Designing an antibody against a DUF3791 protein

The target is a DUF3791 domain-containing protein from Eubacteriales, possibly just one domain of it. The site is a largely helical surface of charged and hydrophobic side chains.

Target sequence: MRKDAKQYMLSVVETIIKKYNLSEIESYRLVKYSFLYDSLVKFPDETFHDDIETNADIIYGDYISENLLKM

The binder is an antibody Fv, with its heavy chain (HC) and light chain (LC) each numbered sequentially.

Starting sequences: VH: QVQLPESGPRLVKPSETLSLTCSVSGESKIDDDDEWTWIRQHPGKGLEWIGNIIFTGSTIYSPSLKTRLTISIDTSKNQFYLRLNSATAADTAVYYCARLGEPSQILAYYYLVMDVWGQGTTVTVSS VL: DIVMTQSPLSLPVTPGEPASISCRSSQSLLSSRGYNPVDWYLQKPGQSPQLLIYLGSNRFSGVPDRFSGSGSGTYFTLKISRVEAEDVGVYYCMQNRQLPYTFGQGTKVEIK

Every structure and binding effect here is a computer prediction, not a measurement. Each design is built on and compared with the working design, the best so far.

1. What does HC Ser58Gln/Tyr109Asp/Leu112Val do? Ser58 hydrogen-bonds to and packs against target Glu24, while Tyr109 and Leu112 graze target Tyr33 and Arg29, respectively. The predicted effect is negative, and the starting design stays. No reliable pose emerges, and no single swap can be blamed.

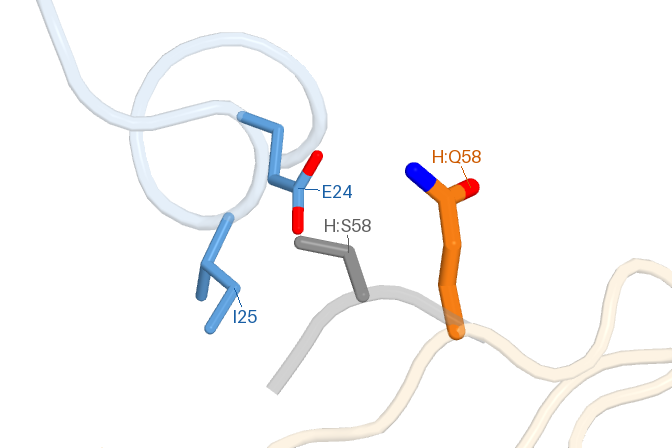
HC Ser58Gln beside target Glu24 and Ile25, with the old side chain gray, the new one orange and target residues blue. Each close-up shows one of several predicted models, with close polar atoms joined by dashes; the discussion ignores those that don't recur across predictions.

2. How does HC Glu35Phe/Ser58Arg fare? Glu35, in CDR-H1, forms a salt bridge with target Arg29, and Ser58, in CDR-H2, bonds to target Glu24. Here the predicted effect is negative, with the binding pose uncertain. Phenylalanine cannot replace the salt bridge, a plausible cost, though Arg58 may also contribute.

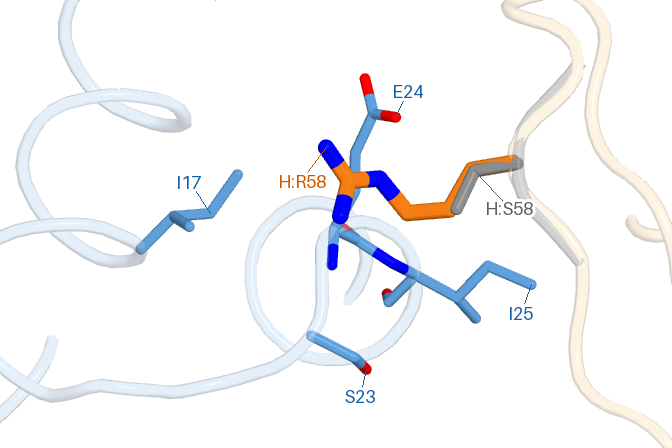
HC Ser58Arg overlaid on the earlier pose, with target Ile17, Ser23, Glu24 and Ile25.

3. What follows from HC Val113Tyr, at a CDR-H3 position with no steady target contact? The predicted effect is positive, making this the working design. Tyr113 has no steady contact either, but the pose shifts. HC Asp31 and Asp33 gain backbone hydrogen bonds to target Lys6 and Tyr28, and Asp33 packs against target Tyr37. HC Asp32 loses its bond to target Lys32, and HC Tyr110 leaves target Tyr33. The benefit is probably indirect, perhaps through loop shape.

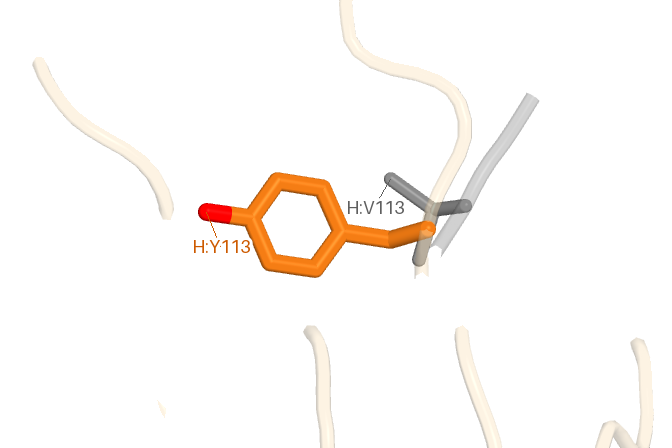
HC Val113Tyr, with no target residue near enough to draw.

4. What about HC Asp31Trp/Ile54Phe with LC Arg97Ala? Asp31 has a backbone hydrogen bond to target Lys6, Ile54 rests on target Ile25 and Tyr28, and Arg97 brushes target Leu69 and Met71. The swaps have a negative predicted effect and give no dependable pose. Two larger rings may crowd the interface, but neither is tested alone.

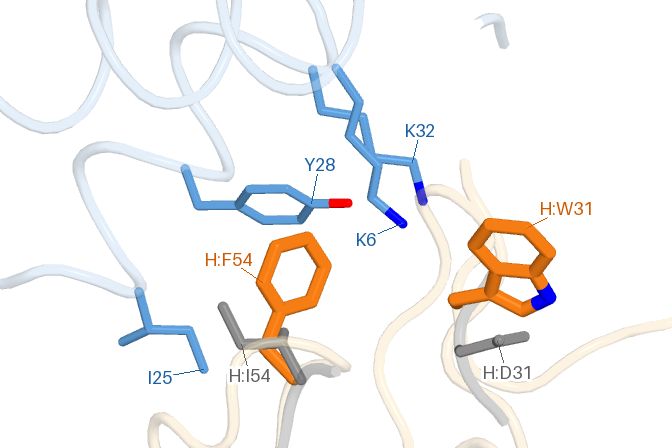
HC Ile54Phe and Asp31Trp overlaid on the earlier pose, with target Lys6, Ile25, Tyr28 and Lys32.

5. What happens with HC Leu112Arg, where the CDR-H3 leucine just reaches target Arg29? The predicted effect is strongly negative. The model cannot place the antibody with confidence, possibly because the new positive charge repels Arg29.

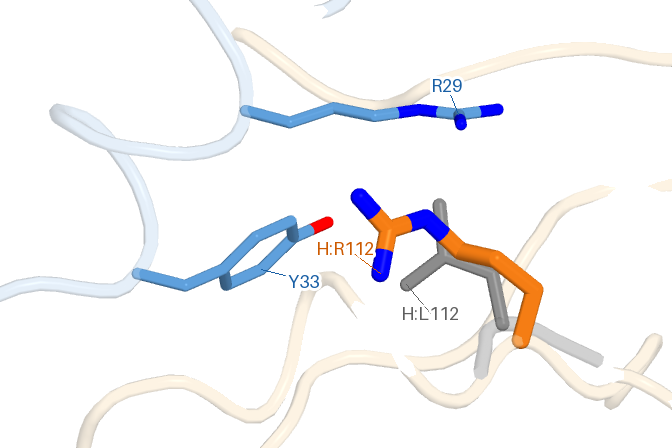
HC Leu112Arg with target Arg29 and Tyr33.

6. How does HC Thr56His compare, given that this CDR-H2 threonine hydrogen-bonds to target Glu24? It has a large negative predicted effect and no settled pose. The bulkier imidazole ring may not fit where the small threonine sits.

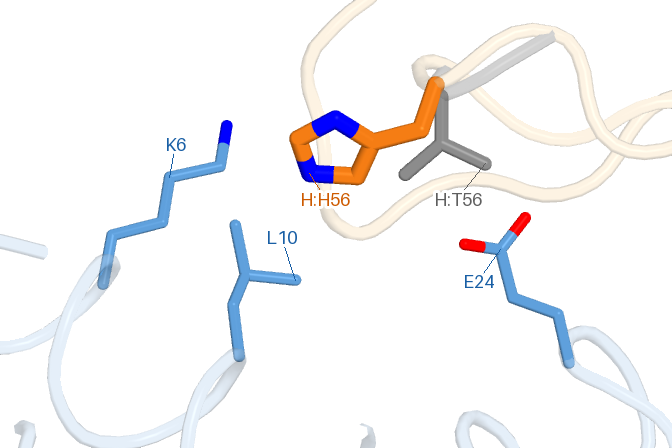
HC Thr56His overlaid on the earlier pose, with target Lys6, Leu10 and Glu24.

7. What comes of HC Phe55Val/Pro103Tyr with LC Arg33Asn? Phe55 packs against target Lys6, Leu10 and Tyr28, Pro103 against target Tyr33, and Arg33 against target Glu66. The predicted effect is sharply negative, and the pose is unresolved. Losing an aromatic surface, a loop-stiffening proline or a positive charge near Glu66 could each matter.

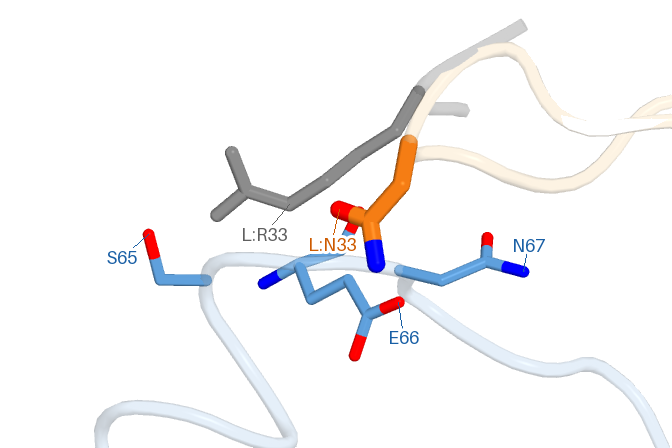
LC Arg33Asn overlaid on the earlier pose, with target Ser65, Glu66 and Asn67.

8. What does HC Gln105Lys do at a CDR-H3 position lacking steady target contact? The predicted effect is neutral, so the swap is not kept. Lys105 does pack against target Asp38 and form a salt bridge with it. Perhaps the cost of desolvating the charges and restraining the lysine cancels the gain.

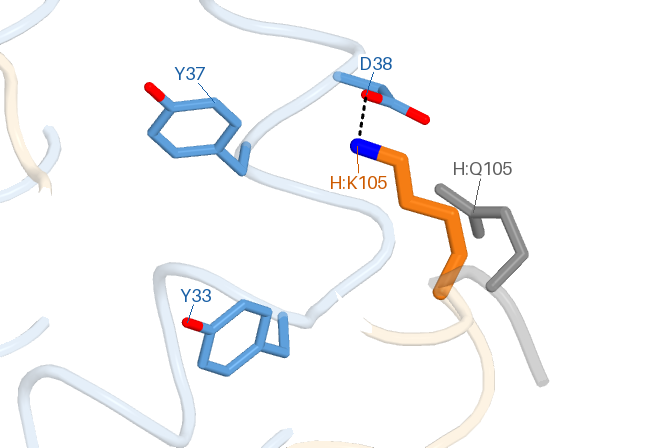
HC Gln105Lys with target Tyr33, Tyr37 and Asp38.

9. How does HC Ser58Tyr/Leu112Tyr perform? Ser58 bonds to target Glu24, and Leu112 lightly touches target Arg29. Overall the predicted effect is neutral, and the working design stands. Tyr58 packs against target Val13, Ile17 and Glu24 and hydrogen-bonds to Glu14, while Tyr112 packs against and bonds to Arg29. HC Thr56 trades its Glu24 bond for packing on target Leu10, which may offset these additions.

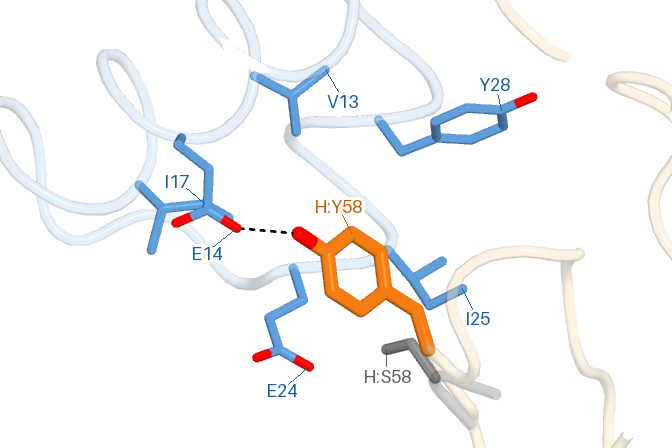
HC Ser58Tyr with target Val13, Glu14, Ile17, Glu24, Ile25 and Tyr28.

10. What about HC Ser58Tyr with LC Leu99Phe? Ser58 still bonds to target Glu24, and Leu99, in CDR-L3, has no steady target contact. The predicted effect is strongly positive, and both swaps enter the working design. Tyr58 covers target Val13, Ile17, Glu24 and Tyr28 and bonds to Glu14, while Phe99 packs against target Glu26 and Arg29.

The pose shifts too: HC Asp32 gains a salt bridge to target Lys6 and a backbone bond to Tyr28, Thr56 meets target Leu10, and Asp31 and Asp33 lose the contacts gained in design 3. The two rings probably bury more surface together, but neither is tested alone.

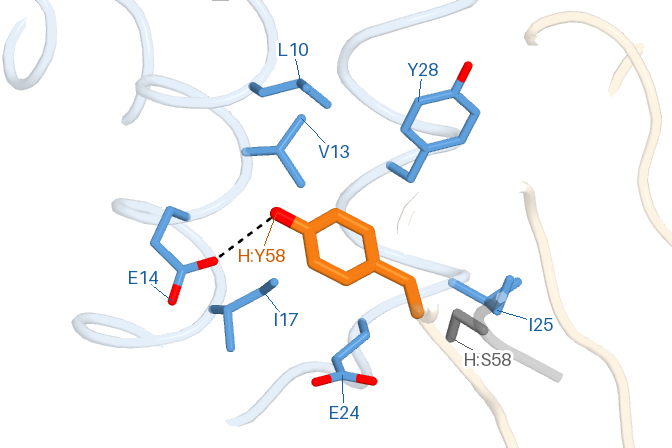
HC Ser58Tyr with target Leu10, Val13, Glu14, Ile17, Glu24, Ile25 and Tyr28.

11. What follows from HC Thr59Asp/Tyr111Ile/Leu112Ala? Thr59 has a backbone hydrogen bond to target Glu24, Tyr111 has no steady contact, and Leu112 now packs against target Arg29. A strongly negative effect is predicted, with no trustworthy pose. Asp59 may repel Glu24 and Ala112 may leave a gap, though Ile111 could also share the blame.

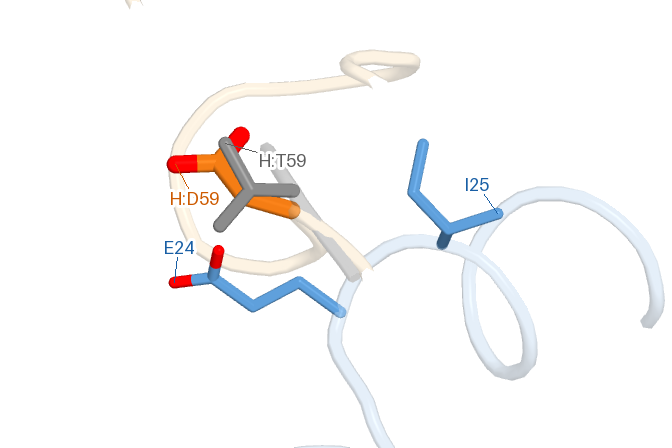
HC Thr59Asp overlaid on the earlier pose, with target Glu24 and Ile25.

12. How does HC Ile60Val/Tyr109Arg/Leu112Tyr fare? Ile60 packs against target Ser23, Ile25 and Glu26, Tyr109 against target Tyr33, and Leu112 against target Arg29. The predicted effect is positive, and all three are carried forward. Val60 gives up only Glu26, Arg109 stays on Tyr33, and Tyr112 spans Arg29 and Tyr33, hydrogen-bonding to the latter. LC Phe99 gains target Ile25, while HC Asp33 and Tyr110 lose backbone bonds to target Lys32 and Arg29. Tyr112's wider reach may help, but its share is unclear, since design 9 also has it and is neutral.

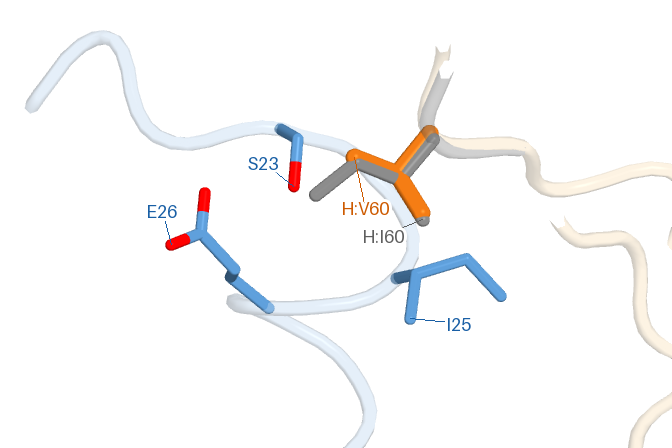
HC Ile60Val with target Ser23, Ile25 and Glu26.

13. What does HC Phe55Tyr with LC Arg97Leu do? Phe55 packs against target Tyr28, and Arg97 lies close to the like-charged target Lys70. This pair has a positive predicted effect and joins the working design. Tyr55 only skims target Lys6, Leu10 and Tyr28, and Leu97 makes no steady contact. Relief of charge repulsion is a likely explanation, although the swaps are not separated.

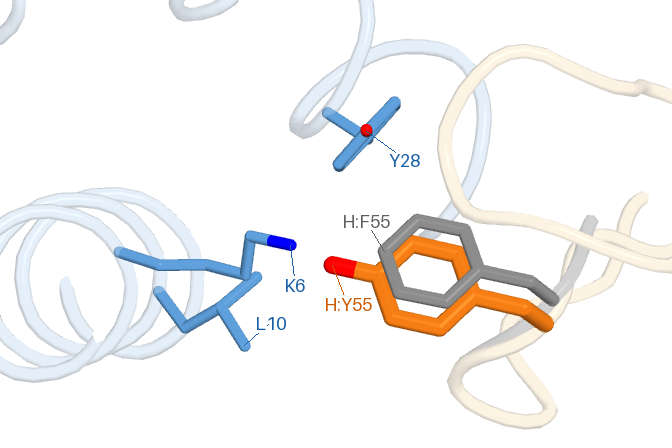
HC Phe55Tyr with target Lys6, Leu10 and Tyr28.

14. What happens with HC Asp32Thr/Asp33Glu in CDR-H1? Asp32 has a salt bridge to target Lys6 and a backbone bond to Tyr28, while Asp33 grazes target Lys32. The predicted effect is neutral, and neither swap is kept. Thr32 has no steady contact, and Glu33 brushes target Tyr28, Lys32 and Tyr37, suggesting that the Lys6 salt bridge is dispensable.

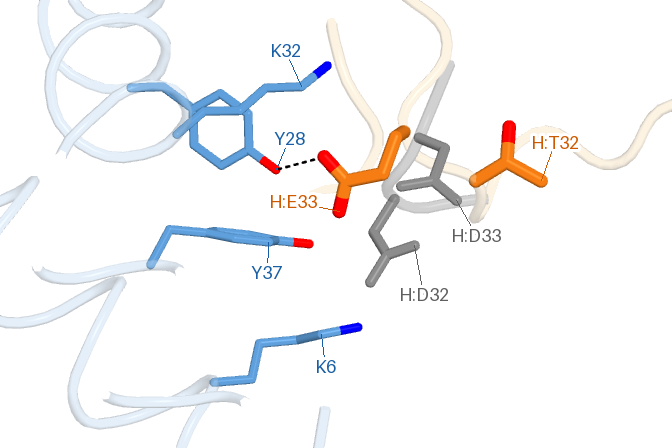
HC Asp33Glu and Asp32Thr with target Lys6, Tyr28, Lys32 and Tyr37.

15. What about HC Gln105Gly with LC Tyr35Asn, where neither old residue steadily touches the target? The predicted effect is negligible, leaving the working design unchanged. The new residues make no steady contact either, so both positions probably lie outside the main interface.

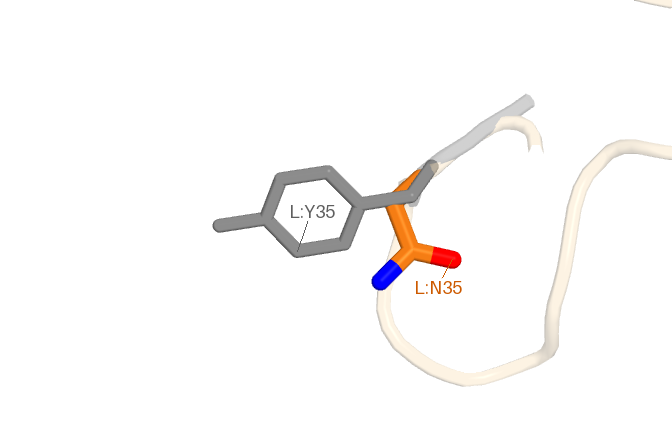
LC Tyr35Asn, with no target residue close enough to show.

Design 13 is the best overall, carrying HC Phe55Tyr/Ser58Tyr/Ile60Val/Tyr109Arg/Leu112Tyr/Val113Tyr and LC Arg97Leu/Leu99Phe. Its modelled interface is confident, and its predicted improvement over the start is large.

Final sequences: VH: QVQLPESGPRLVKPSETLSLTCSVSGESKIDDDDEWTWIRQHPGKGLEWIGNIIYTGYTVYSPSLKTRLTISIDTSKNQFYLRLNSATAADTAVYYCARLGEPSQILARYYYYMDVWGQGTTVTVSS VL: DIVMTQSPLSLPVTPGEPASISCRSSQSLLSSRGYNPVDWYLQKPGQSPQLLIYLGSNRFSGVPDRFSGSGSGTYFTLKISRVEAEDVGVYYCMQNLQFPYTFGQGTKVEIK

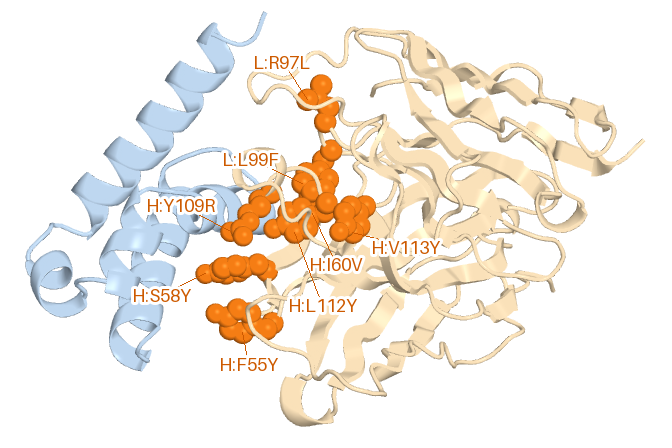
The whole final complex, with the target pale blue, the binder pale orange and changed side chains as orange spheres.

What does this target want? The predictions favor aromatic cover of its helices, combined with matched charges. In CDR-H2, that means tyrosine at HC 58 over target Val13, Glu14, Ile17, Glu24 and Tyr28, aliphatic residues at HC 54 and 60 against target Ile25, and small threonines at HC 56 and 59 beside target Leu10 and Glu24.

Around target Arg29 and Tyr33, the favored set includes rings at LC 99 and 101 and HC 110 and 112, with HC Arg109 against Tyr33. HC Glu35, HC Glu102 and LC Arg33 pair with target Arg29, Lys32 and Glu66, respectively. Tyrosine at HC 113 appears to help indirectly.

The predictions argue most clearly against arginine at HC 112 and histidine at HC 56. More tentatively, they discourage removing HC Glu35, placing an acid at HC 59 and keeping a positive charge at LC 97. Extra contacts alone, such as the salt bridge to target Asp38, do not guarantee better predicted binding.